Side-chain changes in a nanobody against a bacterial DUF1883 protein

A lysine on one loop of the target, a bacterial DUF1883 domain-containing protein, is the most distinctive residue of this site. In the starting nanobody, two aspartates form salt bridges with it, a leucine rests against it and an asparagine hydrogen-bonds to its backbone. Nothing here has been measured: all structures and effects on binding are computed.

Target sequence: MNFLHYELRLKKGDVVEVKIDKQANVQLLDEISFTNYKKGKKYSSIGGLSKDLLVKLTSPYKGLWHLVVDLGGHAGTVKASVQVNKG

Starting nanobody: QVQLVESGGGSVQAGGSLRLSCAASGKISIIKFMGWFRQAPGKEREGVAALSSDGSWTYYADSVKGRFTVSLDNAKNTVYLQMNSLKPEDTALYYCAASDGWLSGPLTVENYDYWGQGTQVTVSA

Backbone model:
Amino acid sequence: MNFLHYELRLKKGDVVEVKIDKQANVQLLDEISFTNYKKGKKYSSIGGLSKDLLVKLTSPYKGLWHLVVDLGGHAGTVKASVQVNKG
Amino acid sequence: QVQLVESGGGSVQAGGSLRLSCAASGKISIIKFMGWFRQAPGKEREGVAALSSDGSWTYYADSVKGRFTVSLDNAKNTVYLQMNSLKPEDTALYYCAASDGWLSGPLTVENYDYWGQGTQVTVSA
């Protein structure tokens, strides 16, 4: 599956702002969930399909987080810009 | 937690159509994906079609693309599989399934937690 991937070191309450150019899945994954995502296994996430072009996701705890932006496995491209606002 | 009940199976000649229904009940708010799977005699269960629980993403096995359509009626918590241009190789027991997690592999049997009893589809030449 094709996806955009950003590794983000976050603390509890940090807000990840994602600006996308079209409807996409925008998800923040911990390490275990990102491993499962890549393997095609069931996973948990913060976020999901966004119809809004500005997405804000809040980190629930500190750690290395993986922001992924994808089109649900469908063909195409999406453009994204990412900004982290410390909370 | 989640119960799934399929209906709409039957016998049809090649080229015909059938619509399968899958009514979901119980704790349906936890469902992230629903899908249709099938198992022909002597074969392993395989993914046919799936959709995200809000209907935004749909997925089809290559063997059914252009012939089958999966859809959702949110008001009835019911997923449909419209099967057109049926072929004898579509003969199988069809299962509805649901997952309470996100899937990047939505046609993979092992990713689904809840299963219906199945409804038989038989397509004669």

Residues are numbered sequentially along each chain, without an antibody numbering scheme. The nanobody's CDR3 loop meets the target around that lysine, K42, while CDR2 covers a second patch that includes target N25, L49, G72 and H74. Substitutions are always in the nanobody, and each candidate is made from and compared with the template, the best design so far.

Candidate 1. The substitution is Y to L at position 59, in CDR2, where the tyrosine lies against target G72 and H74 and hydrogen-bonds to the G72 backbone. Predicted binding is greatly reduced. No reliable bound arrangement emerges, so new contacts cannot be read. Leucine lacks both the flat ring and the hydroxyl, and either loss could matter.

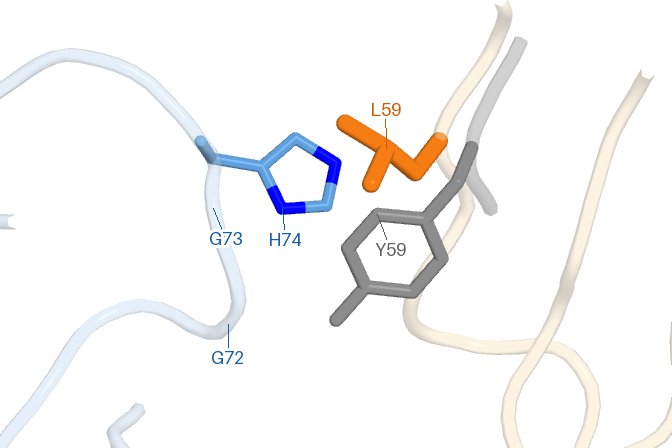
Y to L at position 59 beside target G72, G73 and H74, with the old side chain gray, the new one orange and target residues blue. These views use one predicted model apiece and draw its polar contacts as dashes; the text follows the consensus of the predictions, so the two can differ.

Candidate 2. Next comes N to S at position 111, in CDR3. The asparagine hydrogen-bonds to the backbone of target G40 and K42 and leans on K41. Computed binding goes down. Serine only grazes G40 and K42, probably because it is too short to bridge them. In CDR2, nanobody W57 also loses its hold on target N25.

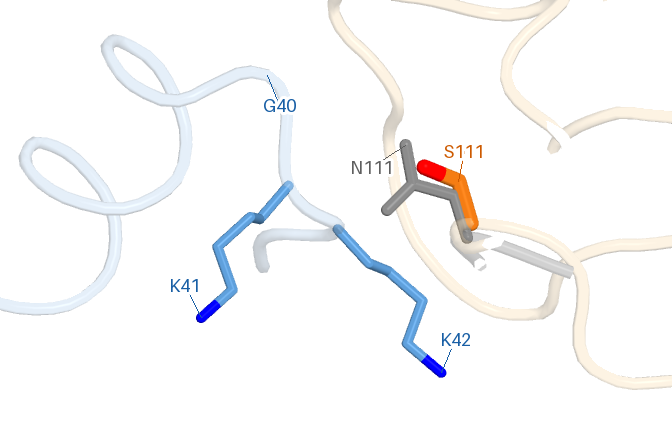
N to S at position 111, near target G40, K41 and K42.

Candidate 3. This candidate has G to K at position 105, a CDR3 glycine that just brushes target G40. The change is expected to enhance affinity. Lysine settles against G40 with no new salt bridge, so the likely benefit is added surface contact. K105 enters the template.

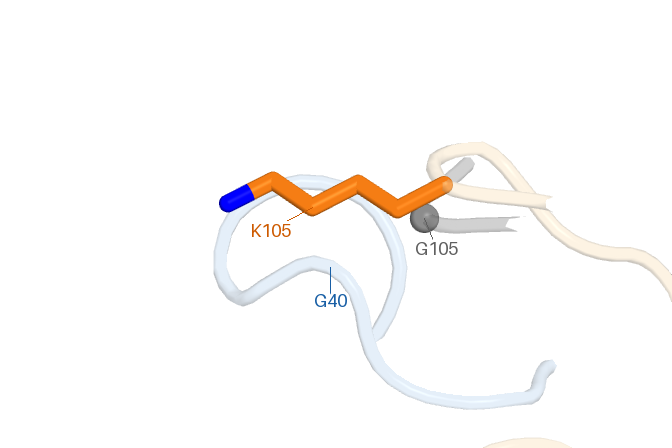
G to K at position 105, next to target G40.

Candidate 4. Two CDR3 substitutions come together: D to Y at position 100 and L to M at position 103. The aspartate forms a salt bridge with target K42, and the leucine rests against the same lysine. Predicted binding is much weaker, and the nanobody cannot be placed with confidence. Removing a negative charge beside K42 is a plausible cause, but neither substitution is tested alone.

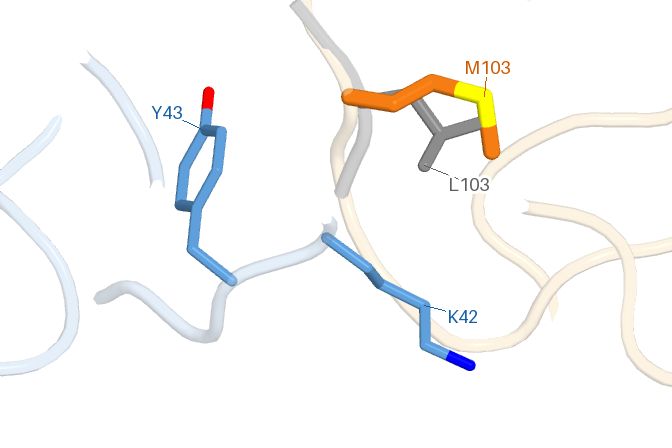
L to M at position 103, with target K42 and Y43.

Candidate 5. Here the change is G to R at position 101, a CDR3 glycine in faint contact with target K42 and Y43. Computed binding goes down sharply. Arginine lies against both residues, but nanobody D100 loses its salt bridge to K42, and nanobody D113 no longer nestles against that lysine. The long, positive side chain seems to gain its contacts at the expense of more valuable ones.

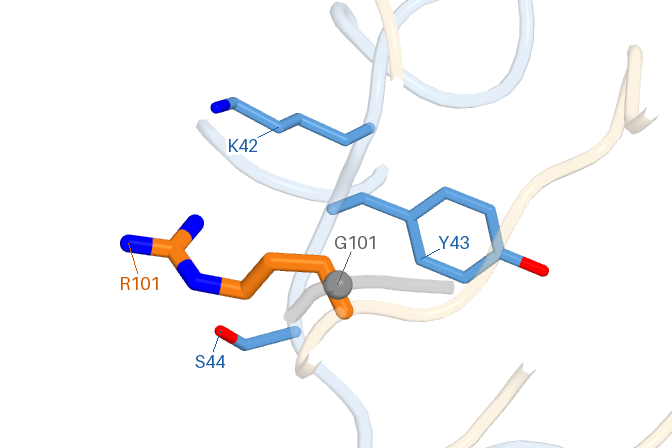
G to R at position 101, beside target K42, Y43 and S44.

Candidate 6. The substitution is K to L at position 105, where the lysine rests on target G40. Predicted binding is essentially unchanged. Leucine makes the same contact, suggesting that a side chain covering G40 matters more than a positive charge. The template keeps lysine.

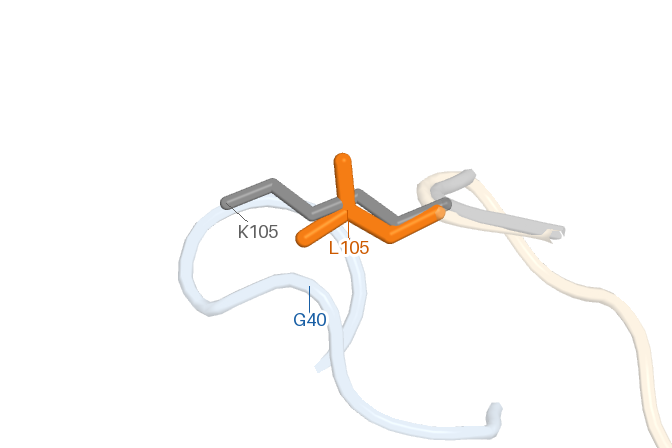
K to L at position 105, next to target G40.

Candidate 7. This one carries W to Y at position 102, in CDR3. The tryptophan contacts target Y43, S44 and G48 and hydrogen-bonds to S45, while its backbone pairs with that of Y43. Computed binding stays about level. Tyrosine keeps the backbone hydrogen bond and lies along Y43, S44 and S45, giving up the S45 hydrogen bond and the G48 contact. Either ring apparently serves, and the template retains tryptophan.

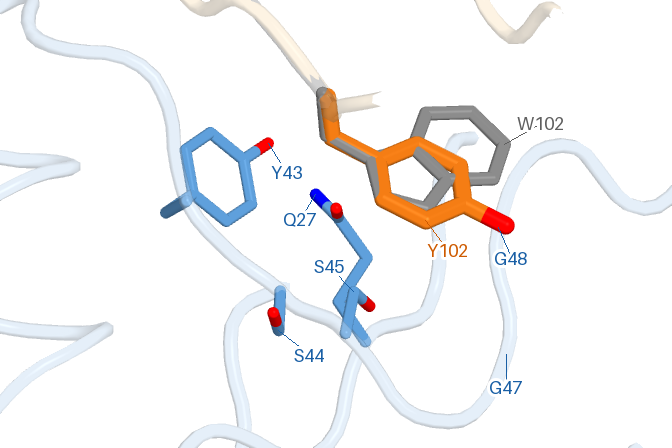
W to Y at position 102, among target Q27, Y43, S44, S45, G47 and G48.

Candidate 8. The change is Y to S at position 59, replacing the ring that covers target G72 and H74 and bonds to the G72 backbone. Predicted binding is weaker. Serine makes no lasting target contact, and nanobody W57 picks up a hydrogen bond to the G72 backbone while letting go of N25 and L49. With the leucine result, this suggests that tyrosine's shape and reach matter, although the contacts do not explain why leucine fares worse than serine.

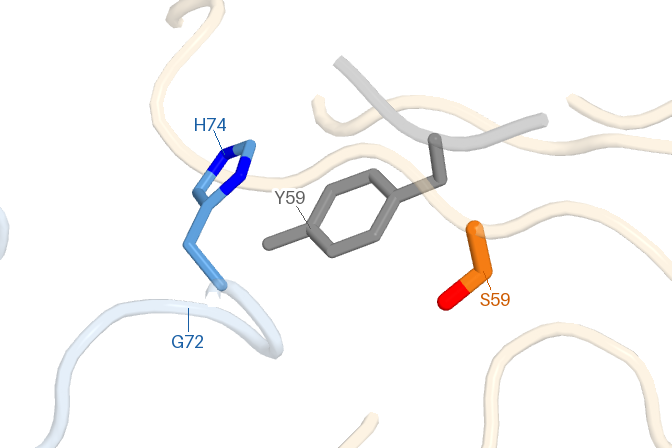
Y to S at position 59, near target G72 and H74.

Candidate 9. Now comes G to Q at position 101, where glycine skims target K42 and Y43. The substitution is expected to reduce affinity. Glutamine presses against K42, and again the D100 salt bridge and D113's close contact with K42 disappear. Since glutamine is neutral, crowding is a likelier shared cause than charge repulsion alone.

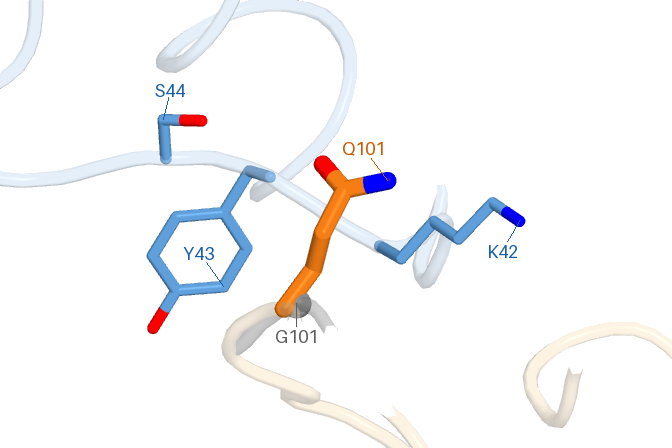
G to Q at position 101, beside target K42, Y43 and S44.

Candidate 10. The substitution is W to G at position 57, in CDR2. The tryptophan spreads across target A24, N25, L49, L71, G72 and H74 and hydrogen-bonds to N25. Predicted binding is reduced. Glycine scarcely reaches G72, and its neighbors rearrange. Nanobody S56 and T58 find backbone hydrogen bonds to N25 and G72, but T58 and Y59 lose H74, and Y59 loses its G72 hydrogen bond while moving onto G73. The new contacts apparently cannot replace the broad ring.

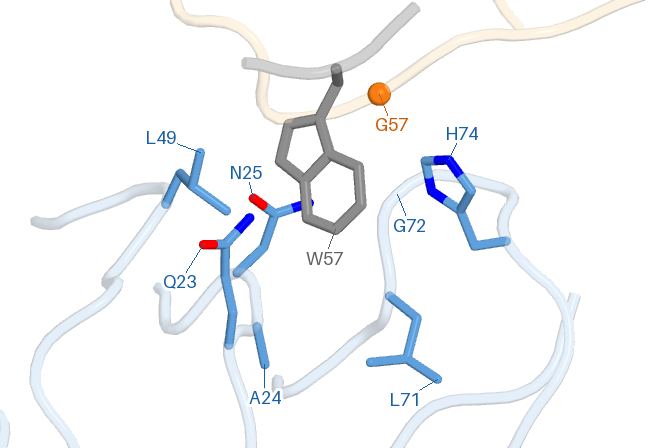
W to G at position 57, facing target Q23, A24, N25, L49, L71, G72 and H74.

Candidate 11. N to S at position 111 returns, now in the template containing K105. The asparagine still bonds to the backbone of target G40 and K42 and touches K41. Once more, computed binding goes down. Serine keeps the G40 hydrogen bond this time but misses K41 and K42, which supports the idea that the longer amide is needed to span this loop.

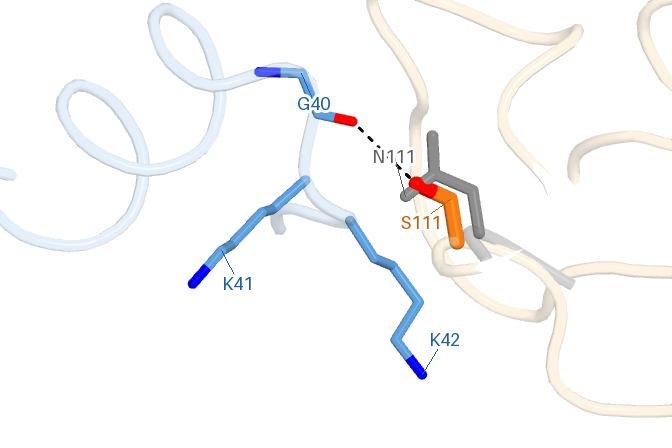
N to S at position 111, with target G40, K41 and K42.

Candidate 12. This candidate has W to E at position 57, replacing the ring that extends from target N25 and L49 to H74. Predicted binding is far weaker. Glutamate hydrogen-bonds to N25 but otherwise rests only on G72. Nanobody T58 and Y59 lose H74, and W102 loses its bond to target S45. Keeping the N25 bond is therefore not enough, and a charge near the leucines of this patch may add to the cost of losing the ring.

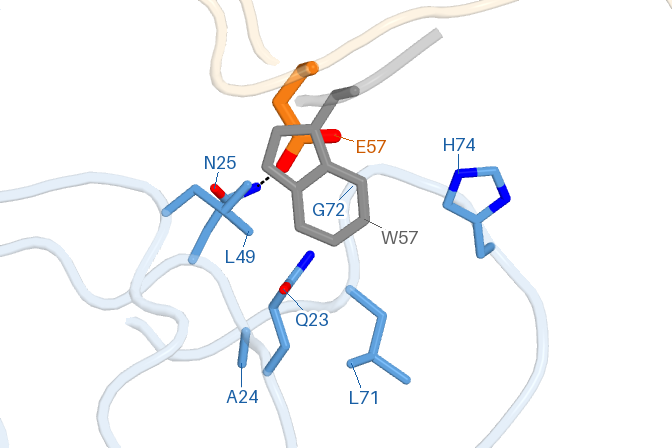
W to E at position 57, facing target Q23, A24, N25, L49, L71, G72 and H74.

Candidate 13. Y to L at position 59 is paired with S to G at position 104. The tyrosine engages target G72 and H74, while the CDR3 serine touches target M1 and Y37 and hydrogen-bonds to the Y37 backbone. A large drop in affinity is expected, and no dependable complex emerges. Leucine at 59 does this alone, so the result says little about position 104 except that glycine provides no rescue.

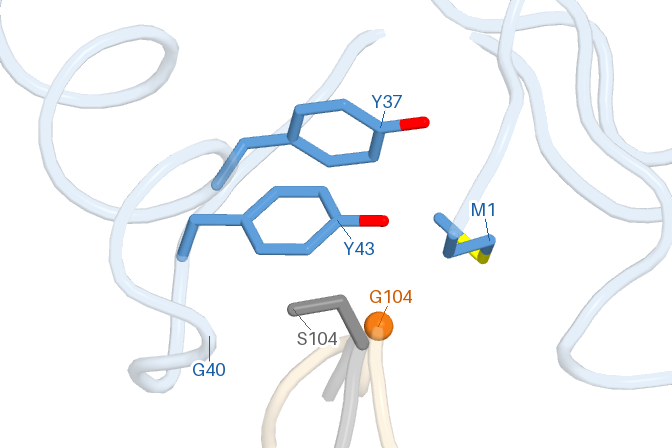
S to G at position 104, near target M1, Y37, G40 and Y43.

Candidate 14. The change is G to K at position 101, the glycine at the edge of target K42 and Y43. Predicted binding is reduced. Lysine contacts K42 and hydrogen-bonds to target S44, yet D100 and D113 suffer the same losses as with arginine and glutamine. Long side chains here appear to disturb the way the aspartates hold K42.

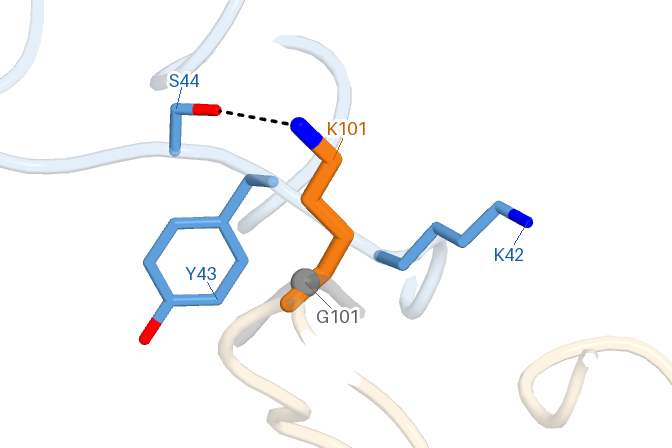
G to K at position 101, beside target K42, Y43 and S44.

Candidate 15. Next is S to G at position 56, a CDR2 serine that rests against target L49. Predicted binding is improved. Glycine only brushes Q23 and L49, but nanobody D54 now lies against L49. Removing the side chain may let the loop adopt a better-fitting turn. G56 joins K105 in the template.

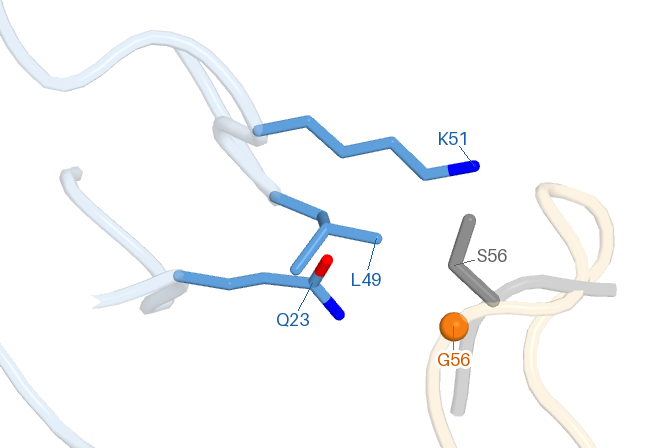
S to G at position 56, near target Q23, L49 and K51.

Candidate 16. The substitution is W to Q at position 57, where the ring still covers the patch around target N25, L49 and L71. Computed binding goes down. Glutamine rests only on G72. Nanobody Y59 trades H74 for contact and a hydrogen bond with G73, and W102 loses its S45 bond and G48 contact. As with glycine and glutamate, the likely problem is that a smaller residue neither fills the patch nor keeps Y59 on H74.

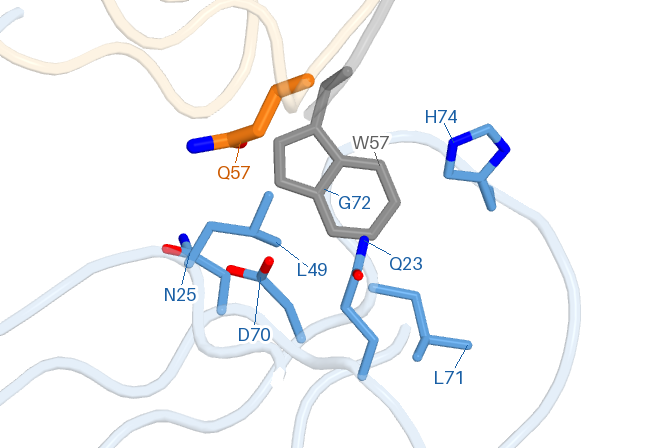
W to Q at position 57, facing target Q23, N25, L49, D70, L71, G72 and H74.

Candidate 17. This candidate combines F to Y at position 33, in CDR1, with W to Y at position 102. The phenylalanine has no persistent target contact. The tryptophan touches target Q27, Y43 and G48, hydrogen-bonds to S45 and pairs with the Y43 backbone. Predicted binding is stronger, and both substitutions are kept. Y33 also makes no lasting target contact, while Y102 retains the backbone bond and lies along Y43, S44 and S45. Tyrosine at 102 made little difference on an earlier template, hinting at a role for Y33 or the combination, but Y33 is never tested alone and the contacts do not explain the gain.

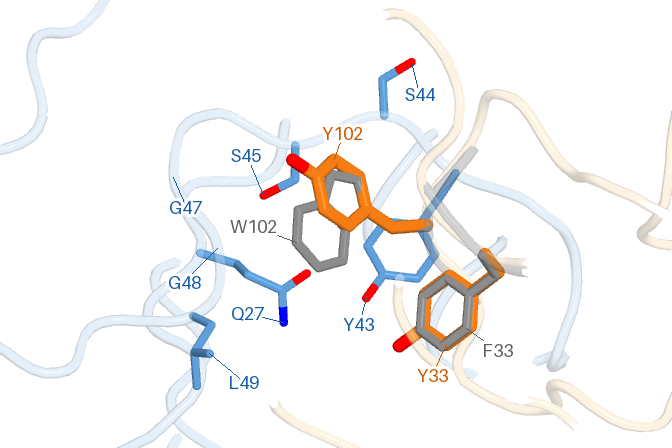
F to Y at position 33 and W to Y at position 102, with target Q27, Y43, S44, S45, G47, G48 and L49.

Candidate 17 is the best design overall, carrying Y33, G56, Y102 and K105. Its interface is modelled with confidence, and its predicted binding is far stronger than that of the starting nanobody.

Final nanobody: QVQLVESGGGSVQAGGSLRLSCAASGKISIIKYMGWFRQAPGKEREGVAALSSDGGWTYYADSVKGRFTVSLDNAKNTVYLQMNSLKPEDTALYYCAASDGYLSKPLTVENYDYWGQGTQVTVSA

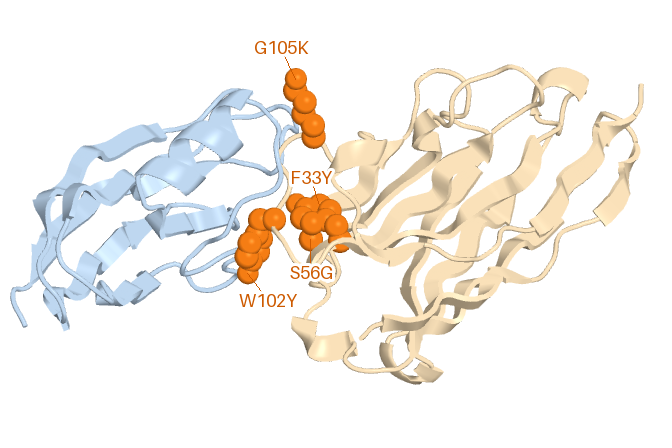
The whole final complex, with the target pale blue, the nanobody pale orange and side chains that differ from the start as orange spheres.

The predictions favor a binder that holds both patches of this target. On the CDR2 side, they favor tryptophan at 57 across target N25, L49, L71, G72 and H74, with tyrosine at 59 reaching G72 and H74 and glycine at 56. Every smaller, nonaromatic replacement tried at 57 or 59 weakens predicted binding.

On the CDR3 side, they favor keeping aspartates at 100 and 113 around target K42, although neither is tested alone, and asparagine at 111 for the backbone of target G40 and K42. Position 102 accepts tryptophan or tyrosine along target Y43, and position 105 does better with lysine or leucine over G40 than with glycine. Position 101 is best left as glycine among the residues tried: long side chains there add contacts of their own but break the D100 salt bridge to K42.